One arginine stands out on the target's site: a positive charge on a helix, one turn from a phenylalanine in a largely greasy surface. The target is an ArnR1-like winged helix-turn-helix domain-containing protein from Candidatus Bathyarchaeota archaeon, and the binder is an antibody Fv. All structures and effects below were computed, not measured, and real binding may differ.

Target sequence: MERRDHLIIIAEILRIAKKGVKKTHLVYKANLNHALLEKYLEKLEKQGLISRNTESERKIQTTERGRQFVEKFLNLQAVIPF

Starting binder, heavy then light chain: VH: QVQLVQSGAEVKKPGSSVKVSCKASGGKIKDHLISWVRQAPGQGLEWMGWILEVFDAENYAQKFQGRVIITADESSNTAYMELNSLKSEDTAVYYCAKYGDSDSDSDGDGHPIGLAIWGQGTMVTVSS VL: DIVLTQTPLSLPVSLGDQASISCRSSQSVVYSNGNTYLHWYLQKPGQSPKLLIYKVSNRLSGVPDRFSGSGSGTDFTLKISRVEAEDLGVYFCSQIMPGLRITFGAGTKLELK

Folding the sequences together gives this model.
């Protein structure tokens, strides 16, 4: 499995989780193993960038702060010369 | 409004290291992409790298890869740039700077608008 | 990496003159979202650089309207309609590359004749 840049992985997690996703779906969509994804999720949750609602513990959702950070800092990873 | 205040001038010998600090006020340093830029006397601007602490992420210019370490400390609200194995060519003013917020439309198309906030600079002189 | 070439490197003027500074990129600096992250800075003697113009033509708040930026593709220009003493210094263009890496032009020194 090809190693991806740390920021690319964070951007993928935050984009996939915009509307709420189950952890198993996120593992699949982000092409990560469960242990590695959990390390990212713990960090992102501590920083207030994702939410794991107790009532919806199956769902992981990007917060408004997380969406703002994706827009400000992460979308520019794909500069495309025209 | 975020302000950046840097540590004072330093005189160093070749082969040593320097660690310049950049303290933020008016905002939390971890929430901002902090860049370091240097300028040798009479020369242009040279980007060294950045840190975005909220993501535990950093990026270094290839020229400085392996010699520069950029860090941040949330408790002191301070970013640091450490440059190792100093040479006389490293004599320069070192700046920290923050990307400005985008003024894009309401659809959240915010983008970096360049380095809008600069520290006052720190002169580092490397001489025998 | 994208190289920014500024011309001229030195621009002697009289106060009140119009000044024009060119920045050419080695390739397009247009993002997939249609934005061009080509910026202009002024560094006055003994001071930190100051952002003047972002995304080709947008003046930062507090920048006088005698400054204007223009261009597209790979060719960009900063104009000063009537040079004042406070405008003297070195002008840099810059752009953002993938990974939020920054490159700067070599600078254009605006100075009195």
């Amino acid at each position: 499995m090809e190693r991806r840049d740390h920021l690319i992985i964070i951007a993928e997690i935050l984009r996939i989780a915009k509307k709420g996703v189950k952890k198993t779906h996120l593992v699949y969509k982000a092409n990560l193993n469960h242990a590695l994804l959990e390390k990212y999720l713990e960090k992102l949750e501590k920083q207030g960038l994702i939410s794991r609602n107790t009532e919806s513990e199956r769902k992981i959702q990007t917060t408004e702060r997380g969406r703002q950070f994706v827009e400000k800092f992460l979308n520019l990873q794909a500069v495309i010369p025209f | 409004q975020v302000q950046l205040v840097q540590s004072g001038a330093e005189v160093k010998k070749p082969g040593s290291s320097v660690k310049v600090s950049c303290k933020a006020s008016g905002g939390k340093i971890k929430d901002h992409l902090i860049s370091w830029v240097r300028q040798a006397p009479g020369q242009g601007l040279e980007w060294m790298g950045w840190i975005l602490e909220v993501f535990d992420a950093e990026n270094y210019a290839q020229k400085f890869q392996g010699r520069v370490i950029i860090t941040a400390d949330e408790s002191s609200n301070t970013a640091y740039m450490e440059l190792n194995s100093l040479k006389s060519e490293d004599t320069a003013v070192y700046y920290c700077a923050k990307y400005g917020d985008s003024d894009s439309d309401s659809d959240g198309d915010g983008h970096p608008i360049g380095l809008a906030i600069w520290g006052q600079g720190t002169m580092v002189t490397v001489s025998s | 990496d994208i190289v920014l070439t500024q011309t001229p490197l030195s621009l002697p003027v009289s106060l009140g003159d119009q000044a024009s500074i060119s920045c050419r990129s080695s390739q397009s600096v247009v993002y997939s979202n249609g934005n061009t992250y080509l910026h202009w800075y002024l560094q006055k003697p003994g001071q930190s650089p100051k952002l003047l113009i972002y995304k080709v033509s947008n003046r930062l708040s507090g920048v006088p309207d005698r400054f204007s930026g223009s261009g597209s593709g790979t060719d960009f220009t900063l104009k000063i309609s009537r040079v004042e003493a406070e405008d003297l210094g070195v002008y840099f263009c810059s752009q953002i590359m993938p990974g939020l890496r920054i490159t700067f032009g070599a600078g254009t020194k605006l100075e009195l004749k």

Numbering is sequential along each chain; H: and L: mark the binder's chains, and target residues carry no prefix. The arginine is R65, which formed a salt bridge with H:D31 in the starting model. H:F55 sat among L7, I10, L49, F69 and L74, H:D101 paired with K72, and the light-chain tyrosines L:Y31 and L:Y37 lay against L76. Each mutant was compared with the baseline, the best design so far.

Mutant 1: CDR-H1 and CDR-H2

The swaps were K to P at position H:28, which had no steady target contact, and L to F at position H:52, where the leucine lay against F73. What followed for binding, by prediction, was enhancement, and the double mutant became the baseline. H:F52 now met both F69 and F73. A flat aromatic ring probably suited this phenylalanine pair better than leucine, although the share owed to H:P28 was not separated.

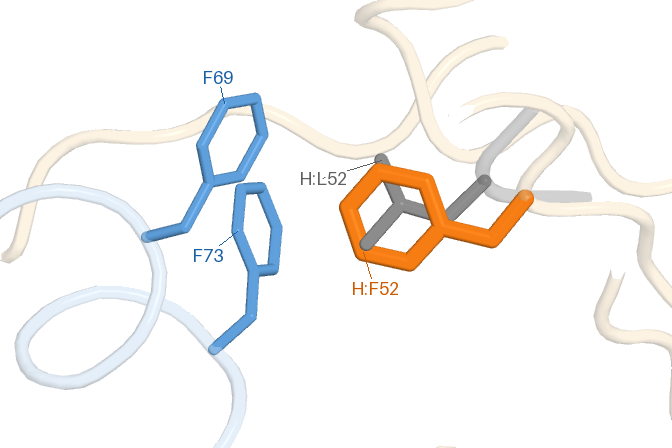
Close-up of L to F at position H:52, with the old side chain in gray, the new one in orange and target residues F69 and F73 in blue. These views use one predicted model apiece and draw its polar contacts as dashes; the text follows the consensus of the predictions, so the two can differ.

Mutant 2: CDR-L1

S to R at position L:28 replaced a small polar residue that rested against F82. After this swap, the predicted affinity for the target was higher, and the arginine was carried forward. L:R28 itself made no steady target contact. The pose shifted, however: H:E58 gained a salt bridge with R3 and L:N33 reached V79, while H:W50 let go of L7. The benefit seemed to come through this resettling, but the contacts do not show how the arginine caused it.

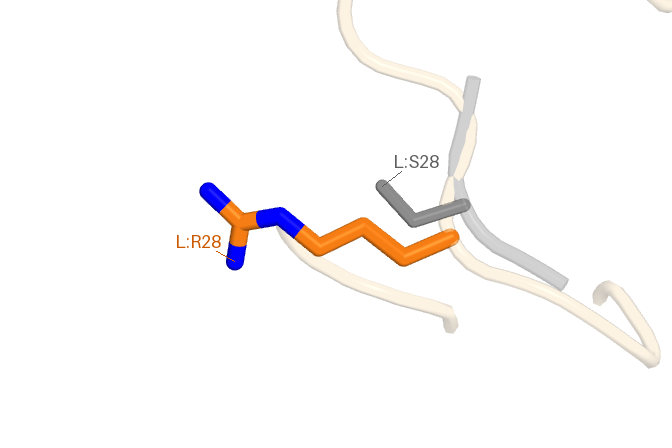
Close-up of S to R at position L:28, with the old binder laid onto the new pose and no target residue close enough to be drawn.

Mutant 3: CDR-H2 and CDR-H3

Two swaps were combined: F to I at position H:52, where the ring touched F69, and D to L at position H:101, where the acid lay against K72. My guess from the model was that the pair weakened binding severely; the baseline was kept. The prediction no longer settled on a reliable binding pose, so no new contacts can be read. Loss of the aromatic ring and of the negative charge near a lysine are both plausible causes.

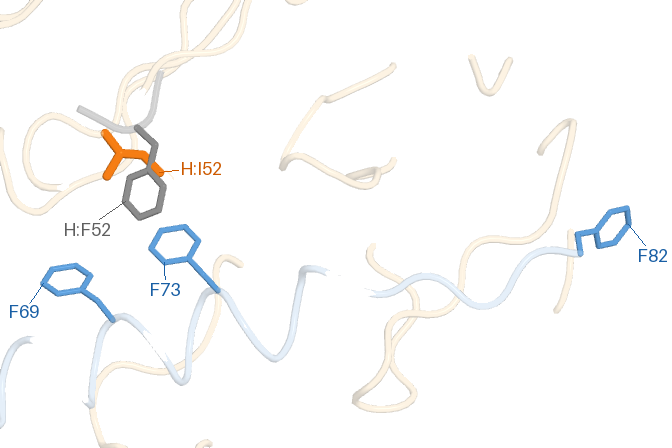
Close-up of F to I at position H:52, with target residues F69, F73 and F82.

Mutant 4: CDR-H3 and CDR-L3

This mutant carried D to Q at position H:101, beside K72, and G to D at position L:99, whose backbone was hydrogen-bonded to the backbone of P81. What followed for binding was predicted to be severe impairment, and the baseline stood. H:Q101 still touched K72, and F73 as well, but without a charge to offer the lysine. L:D99 lost the P81 bond, and L:Y31 and L:Y37 both came away from I80. Either swap could have contributed.

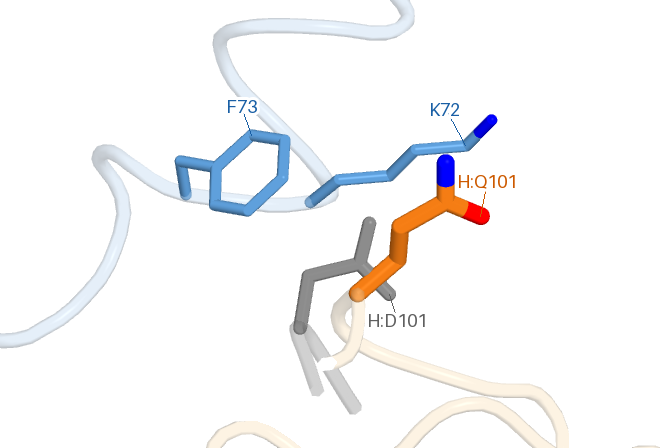
Close-up of D to Q at position H:101, with target residues K72 and F73.

Mutant 5: CDR-H3 and CDR-L3

The swaps were I to Y at position H:113, where isoleucine lay against L76, and L to I at position L:100, where leucine lay against F82. After them, the predicted affinity for the target was lower, and neither was kept. H:Y113 made no steady contact, while L:I100 moved to L76 and Q77. The pose shifted, and the H:E58 salt bridge with R3 and the H:D101 contact with K72 both disappeared. Those lost charged contacts may explain the decline, which cannot be assigned to one swap.

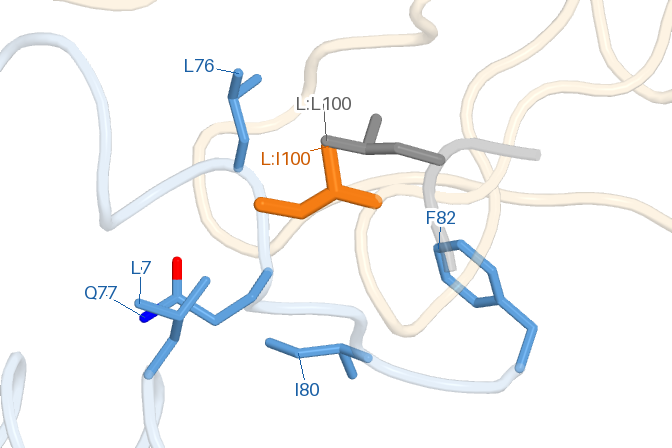
Close-up of L to I at position L:100, with target residues L7, L76, Q77, I80 and F82.

Mutant 6: CDR-H2 and CDR-H3

F to P at position H:55 altered a ring buried among L7, I10, L49 and F69; D to E at position H:101 lengthened the acid near K72. My guess from the model was that the pair weakened binding, so the baseline did not change. H:P55 kept L7, I10 and F69 but not L49, and H:E101 had no steady contact. In the shifted pose, H:D31 lost its salt bridge with R65 and H:K30 its hydrogen bond to Q47. The smaller proline probably filled the greasy pocket less well, though H:E101 may also have mattered.

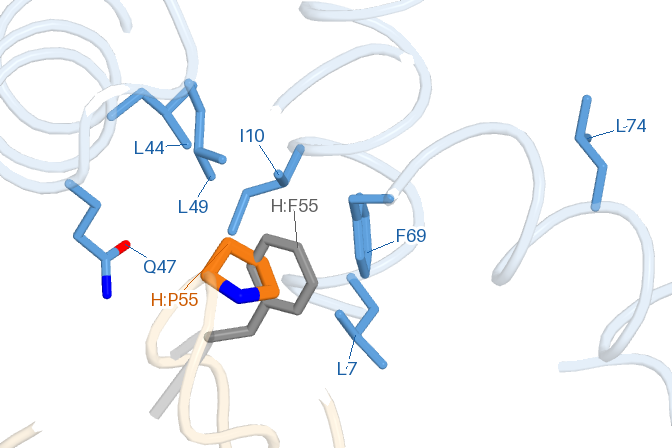
Close-up of F to P at position H:55, with target residues L7, I10, L44, Q47, L49, F69 and L74.

Mutant 7: CDR-H2

F to L at position H:52 returned the starting residue to a place where the ring touched F69. What followed for binding was, by prediction, impairment, and phenylalanine stayed. H:L52 met F73 instead, and H:L33 joined it there. On the light chain, L:N33 left V79, L:Y37 left I80 and the L:G99 backbone bond to P81 was gone. As a lone swap, this suggested that the aromatic ring itself was worth having at H:52.

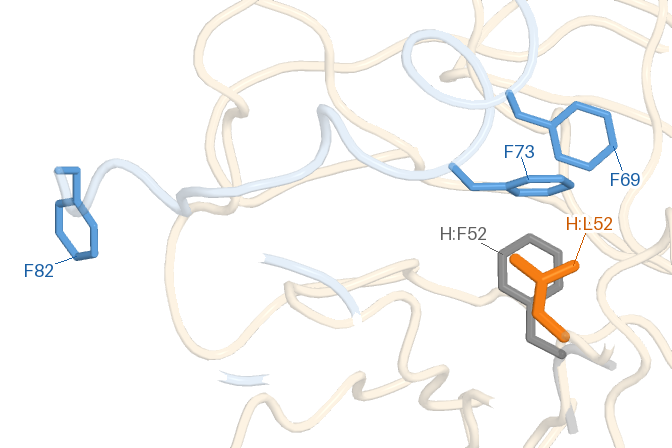
Close-up of F to L at position H:52, with target residues F69, F73 and F82.

Mutant 8: CDR-H2

A to G at position H:57 removed a single methyl group, which had rested against L7. After this swap, the predicted affinity for the target was lower, and alanine was retained. H:G57 made only a slight contact with H6. H:W50 moved onto L7, but the H:E58 salt bridge with R3 was lost, as were light-chain contacts with V79 and I80. The missing methyl probably cost a small hydrophobic contact and let the pose drift.

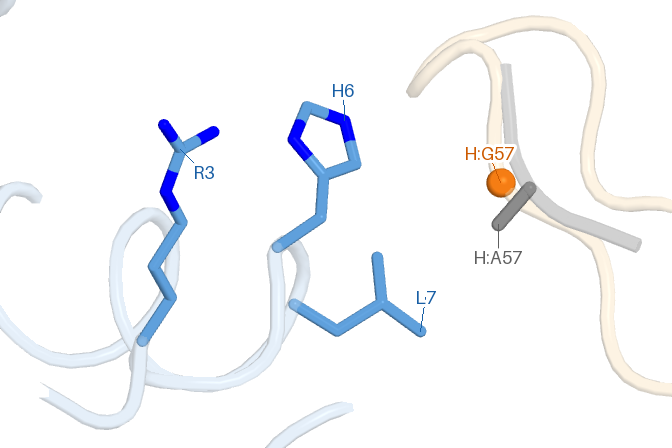
Close-up of A to G at position H:57, with target residues R3, H6 and L7.

Mutant 9: CDR-L1

Both light-chain tyrosines changed: Y to P at position L:31, which had touched V79 and I80, and Y to L at position L:37, which had touched I80. My guess from the model was that together they weakened binding, and the tyrosines stayed in the baseline. L:P31 only grazed A78, while L:L37 lay against V79. L:N33 lost V79, and H:D101 lost K72. Two broad aromatic surfaces had been given up, a likely though unseparated cause.

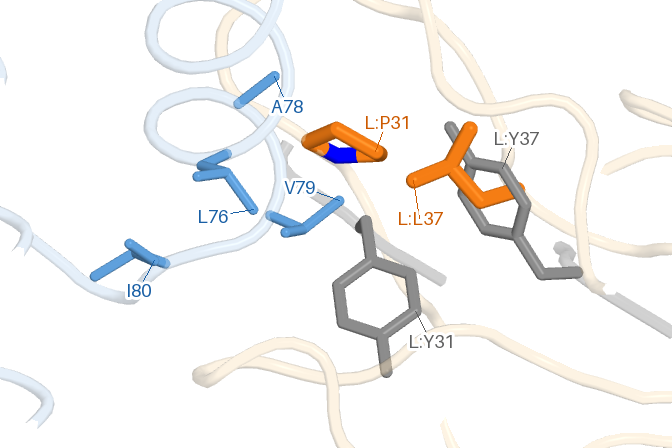
Close-up of Y to P at position L:31 and Y to L at position L:37, with target residues L76, A78, V79 and I80.

Mutant 10: CDR-H1 and CDR-H2

D to F at position H:31 replaced the acid that bridged to R65 and touched F69, and A to F at position H:57 enlarged the small residue against L7. What followed for binding was predicted to be severe impairment; the baseline was unchanged. The model found no dependable way to place the binder. Phenylalanine cannot answer the charge of R65, and a large ring may not have fitted at H:57, but the two effects were not separated.

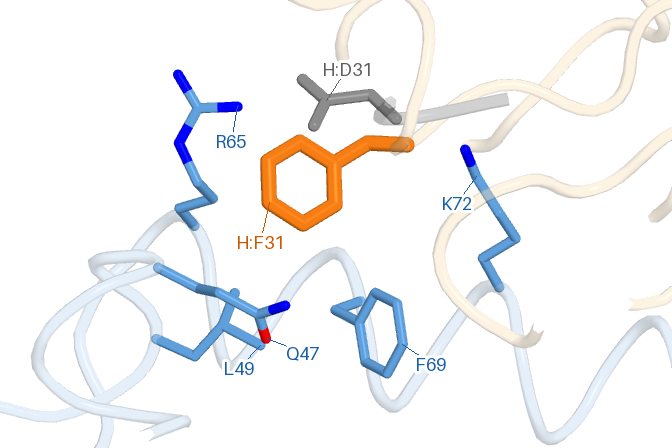
Close-up of D to F at position H:31, with target residues Q47, L49, R65, F69 and K72.

Mutant 11: CDR-H1

D to G at position H:31 took away the whole side chain that held R65 and touched F69. After this swap, the predicted affinity for the target was much lower, and aspartate was kept. Again no trustworthy pose emerged. With nothing else changed, the result pointed to the H:D31 side chain as essential to the modelled interface, most likely through its charge.

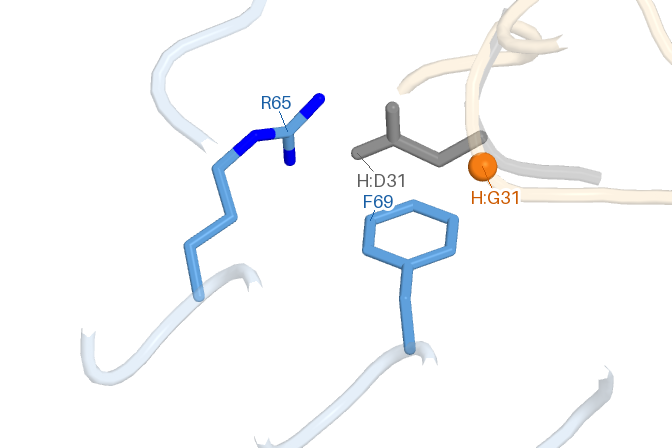
Close-up of D to G at position H:31, with the variant laid onto the earlier design's pose and target residues R65 and F69.

Mutant 12: CDR-L1

Y to F at position L:37 removed only a hydroxyl group from a ring lying against I80. My guess from the model was that the swap weakened binding, and tyrosine remained. L:F37 touched V79 as well as I80, and L:Y31 gained P81, while H:D101 lost K72. The local contacts looked no poorer, so they do not explain the decline; the lost hydroxyl is only a possible cause.

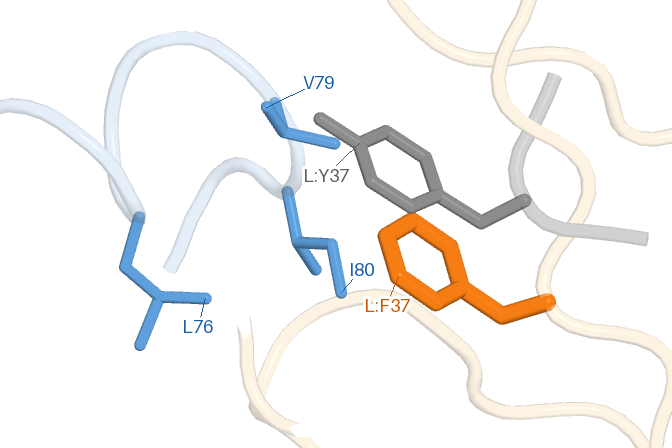
Close-up of Y to F at position L:37, with target residues L76, V79 and I80.

Mutant 13: CDR-H2 and CDR-H3

D to E at position H:56 lengthened an acid that had only light contact with R3 and K43, and D to H at position H:101 replaced the acid beside K72. What followed for binding was, by prediction, impairment, and neither swap entered the baseline. H:E56 formed a salt bridge with K43, but H:H101 had no steady contact. H:E58 also lost its salt bridge with R3. The gain at K43 may have been outweighed by the loss of negative charge near K72.

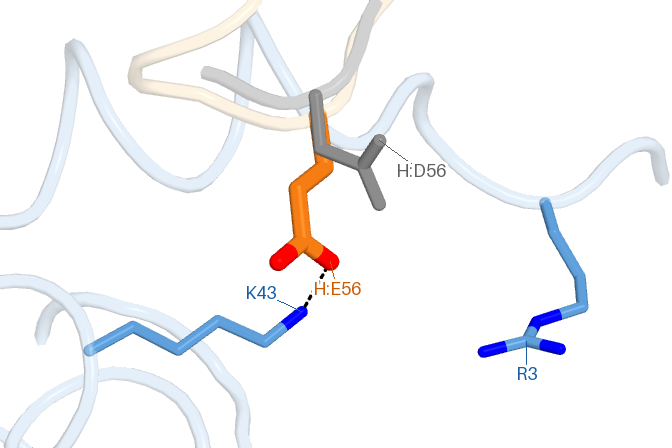
Close-up of D to E at position H:56, with target residues R3 and K43.

Mutant 14: CDR-H2 and CDR-L1

E to D at position H:58 shortened the acid bridging to R3, and N to L at position L:33 replaced a polar residue touching V79. After these swaps, the predicted affinity for the target was lower, and the baseline held. H:D58 kept its salt bridge, whereas L:L33 had no steady contact. L:Y31 and L:Y37 left I80, and the L:G99 backbone bond to P81 was lost. The visible damage lay on the light-chain side, which hints at L:L33 without proving it.

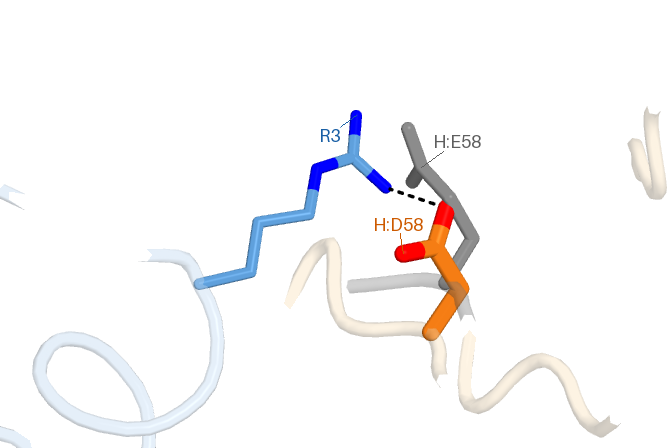
Close-up of E to D at position H:58, with target residue R3.

Mutant 15: CDR-H1 and CDR-H3

D to N at position H:31 kept nearly the same size but removed the charge facing R65; G to R at position H:100 put a large cation where glycine had made no steady contact. My guess from the model was that the pair weakened binding severely, and it was not adopted. No reliable pose was obtained. Loss of the R65 salt bridge is a likely reason, though the new arginine may have added to the harm.

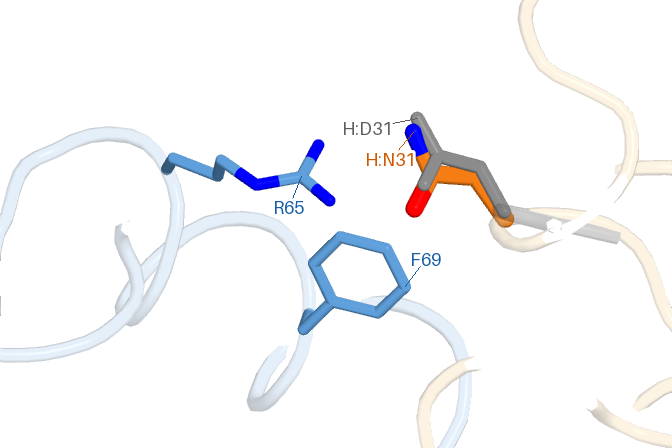
Close-up of D to N at position H:31, with the variant laid onto the earlier design's pose and target residues R65 and F69.

Mutant 16: CDR-H2 and CDR-H3

D to G at position H:56 removed the acid near R3 and K43, and D to F at position H:101 replaced the one beside K72. What followed for binding was predicted to be severe impairment, leaving the baseline in place. The backbone of H:G56 hydrogen-bonded to H6, and H:F101 lay against L76. L:N33, L:Y37 and L:G99 lost their contacts with V79, I80 and P81. Removing two negative charges near lysines probably hurt.

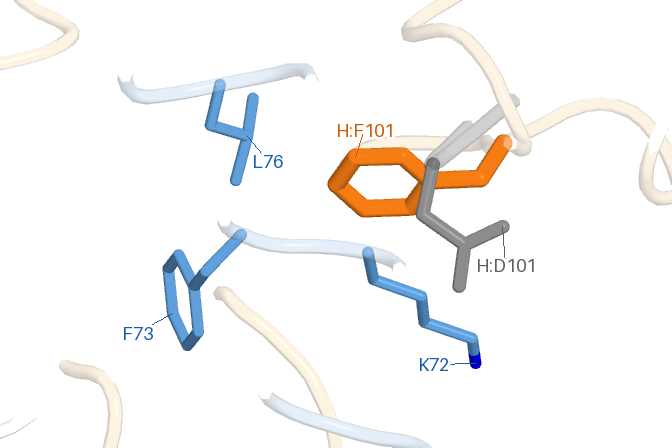
Close-up of D to F at position H:101, with target residues K72, F73 and L76.

Mutant 17: CDR-H1

L to W at position H:33 enlarged a residue with no steady target contact in the baseline. After this swap, the predicted affinity for the target was about the same, and leucine was kept. H:W33 reached F73 and L76, and H:F55 added L14 and F73. Against that, H:V54 exchanged Q47 for L49, and H:D101 lost K72. The added hydrophobic contact may simply have been offset by these losses.

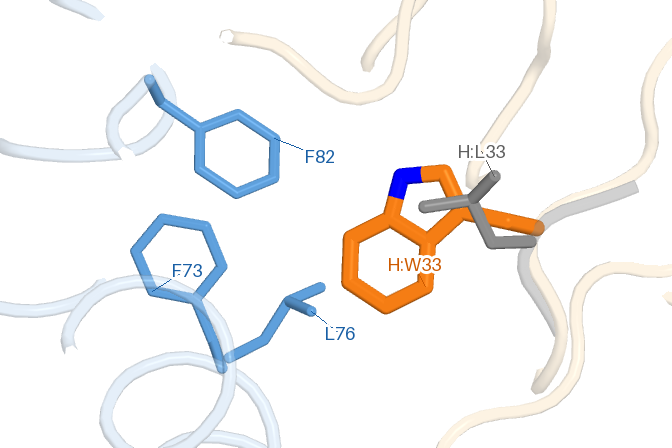
Close-up of L to W at position H:33, with target residues F73, L76 and F82.

Mutant 18: CDR-H2

D to E at position H:56 was made alone, again starting from an aspartate with only light contact with R3 and K43. My guess from the model was that the swap strengthened binding, and glutamate joined the baseline. H:E56 formed a salt bridge with K43, and H:L33 and H:H111 both met F73. The longer acid probably reached the lysine better. Since mutant 13 differed only by its histidine at H:101, that histidine was the likely source of its decline.

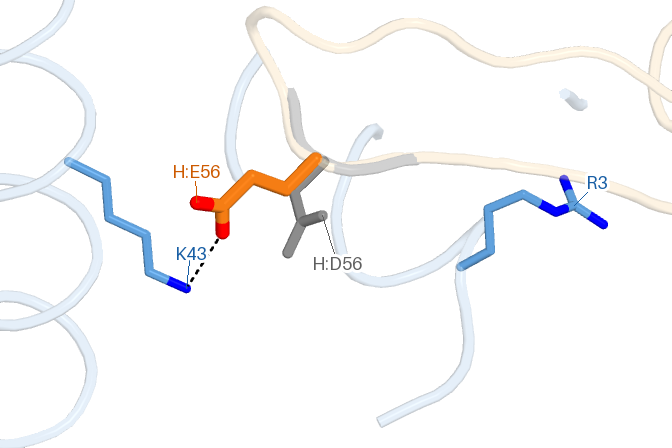
Close-up of D to E at position H:56, with target residues R3 and K43.

Final design

Mutant 18 was the overall best, with predicted binding far better than the start. It carried H:P28, H:F52, H:E56 and L:R28.

Final binder, heavy then light chain: VH: QVQLVQSGAEVKKPGSSVKVSCKASGGPIKDHLISWVRQAPGQGLEWMGWIFEVFEAENYAQKFQGRVIITADESSNTAYMELNSLKSEDTAVYYCAKYGDSDSDSDGDGHPIGLAIWGQGTMVTVSS VL: DIVLTQTPLSLPVSLGDQASISCRSSQRVVYSNGNTYLHWYLQKPGQSPKLLIYKVSNRLSGVPDRFSGSGSGTDFTLKISRVEAEDLGVYFCSQIMPGLRITFGAGTKLELK

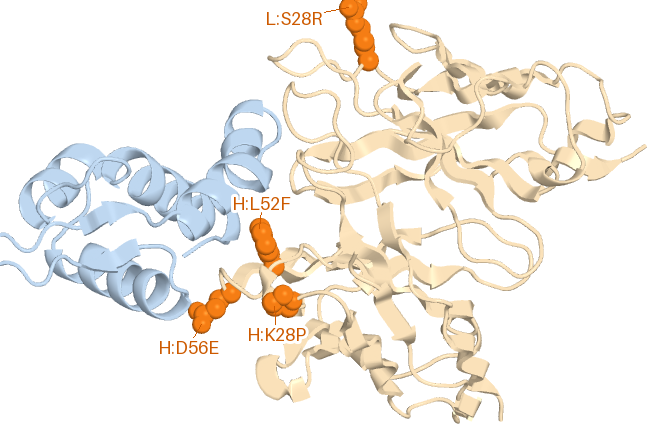
The whole final complex, with the target in pale blue, the binder in pale orange and the side chains that differ from the start as orange spheres.

What this target wants from a binder

The predictions favored an acid opposite each basic residue. At H:31, aspartate bridged to R65, and glycine alone was enough to abolish a reliable pose; phenylalanine and asparagine failed too, each beside a second swap. At H:56, glutamate served K43 better than aspartate. At H:101, aspartate was never improved upon. Histidine there was the likely culprit in its mutant, while L, Q, E and F were tested only in pairs. In the final model, H:D103, not H:D101, bridged to K72.

Around F69 and F73, the predictions favored an aromatic ring at H:52, where leucine alone was worse. H:F55 filled the pocket of L7, I10, L49, F69 and L74; proline did poorly there, but alongside another swap. H:57 called for something small but not absent: alanine outperformed glycine, and phenylalanine failed in a pair. H:33 tolerated leucine or tryptophan equally.

On the light chain, tyrosine was favored at L:37, even over phenylalanine, and probably at L:31, against V79 and I80. Glycine at L:99 allowed a backbone bond to P81. Arginine at L:28 helped without an evident contact of its own. What the predictions advised against, above all, was giving up the negative charge that faces R65.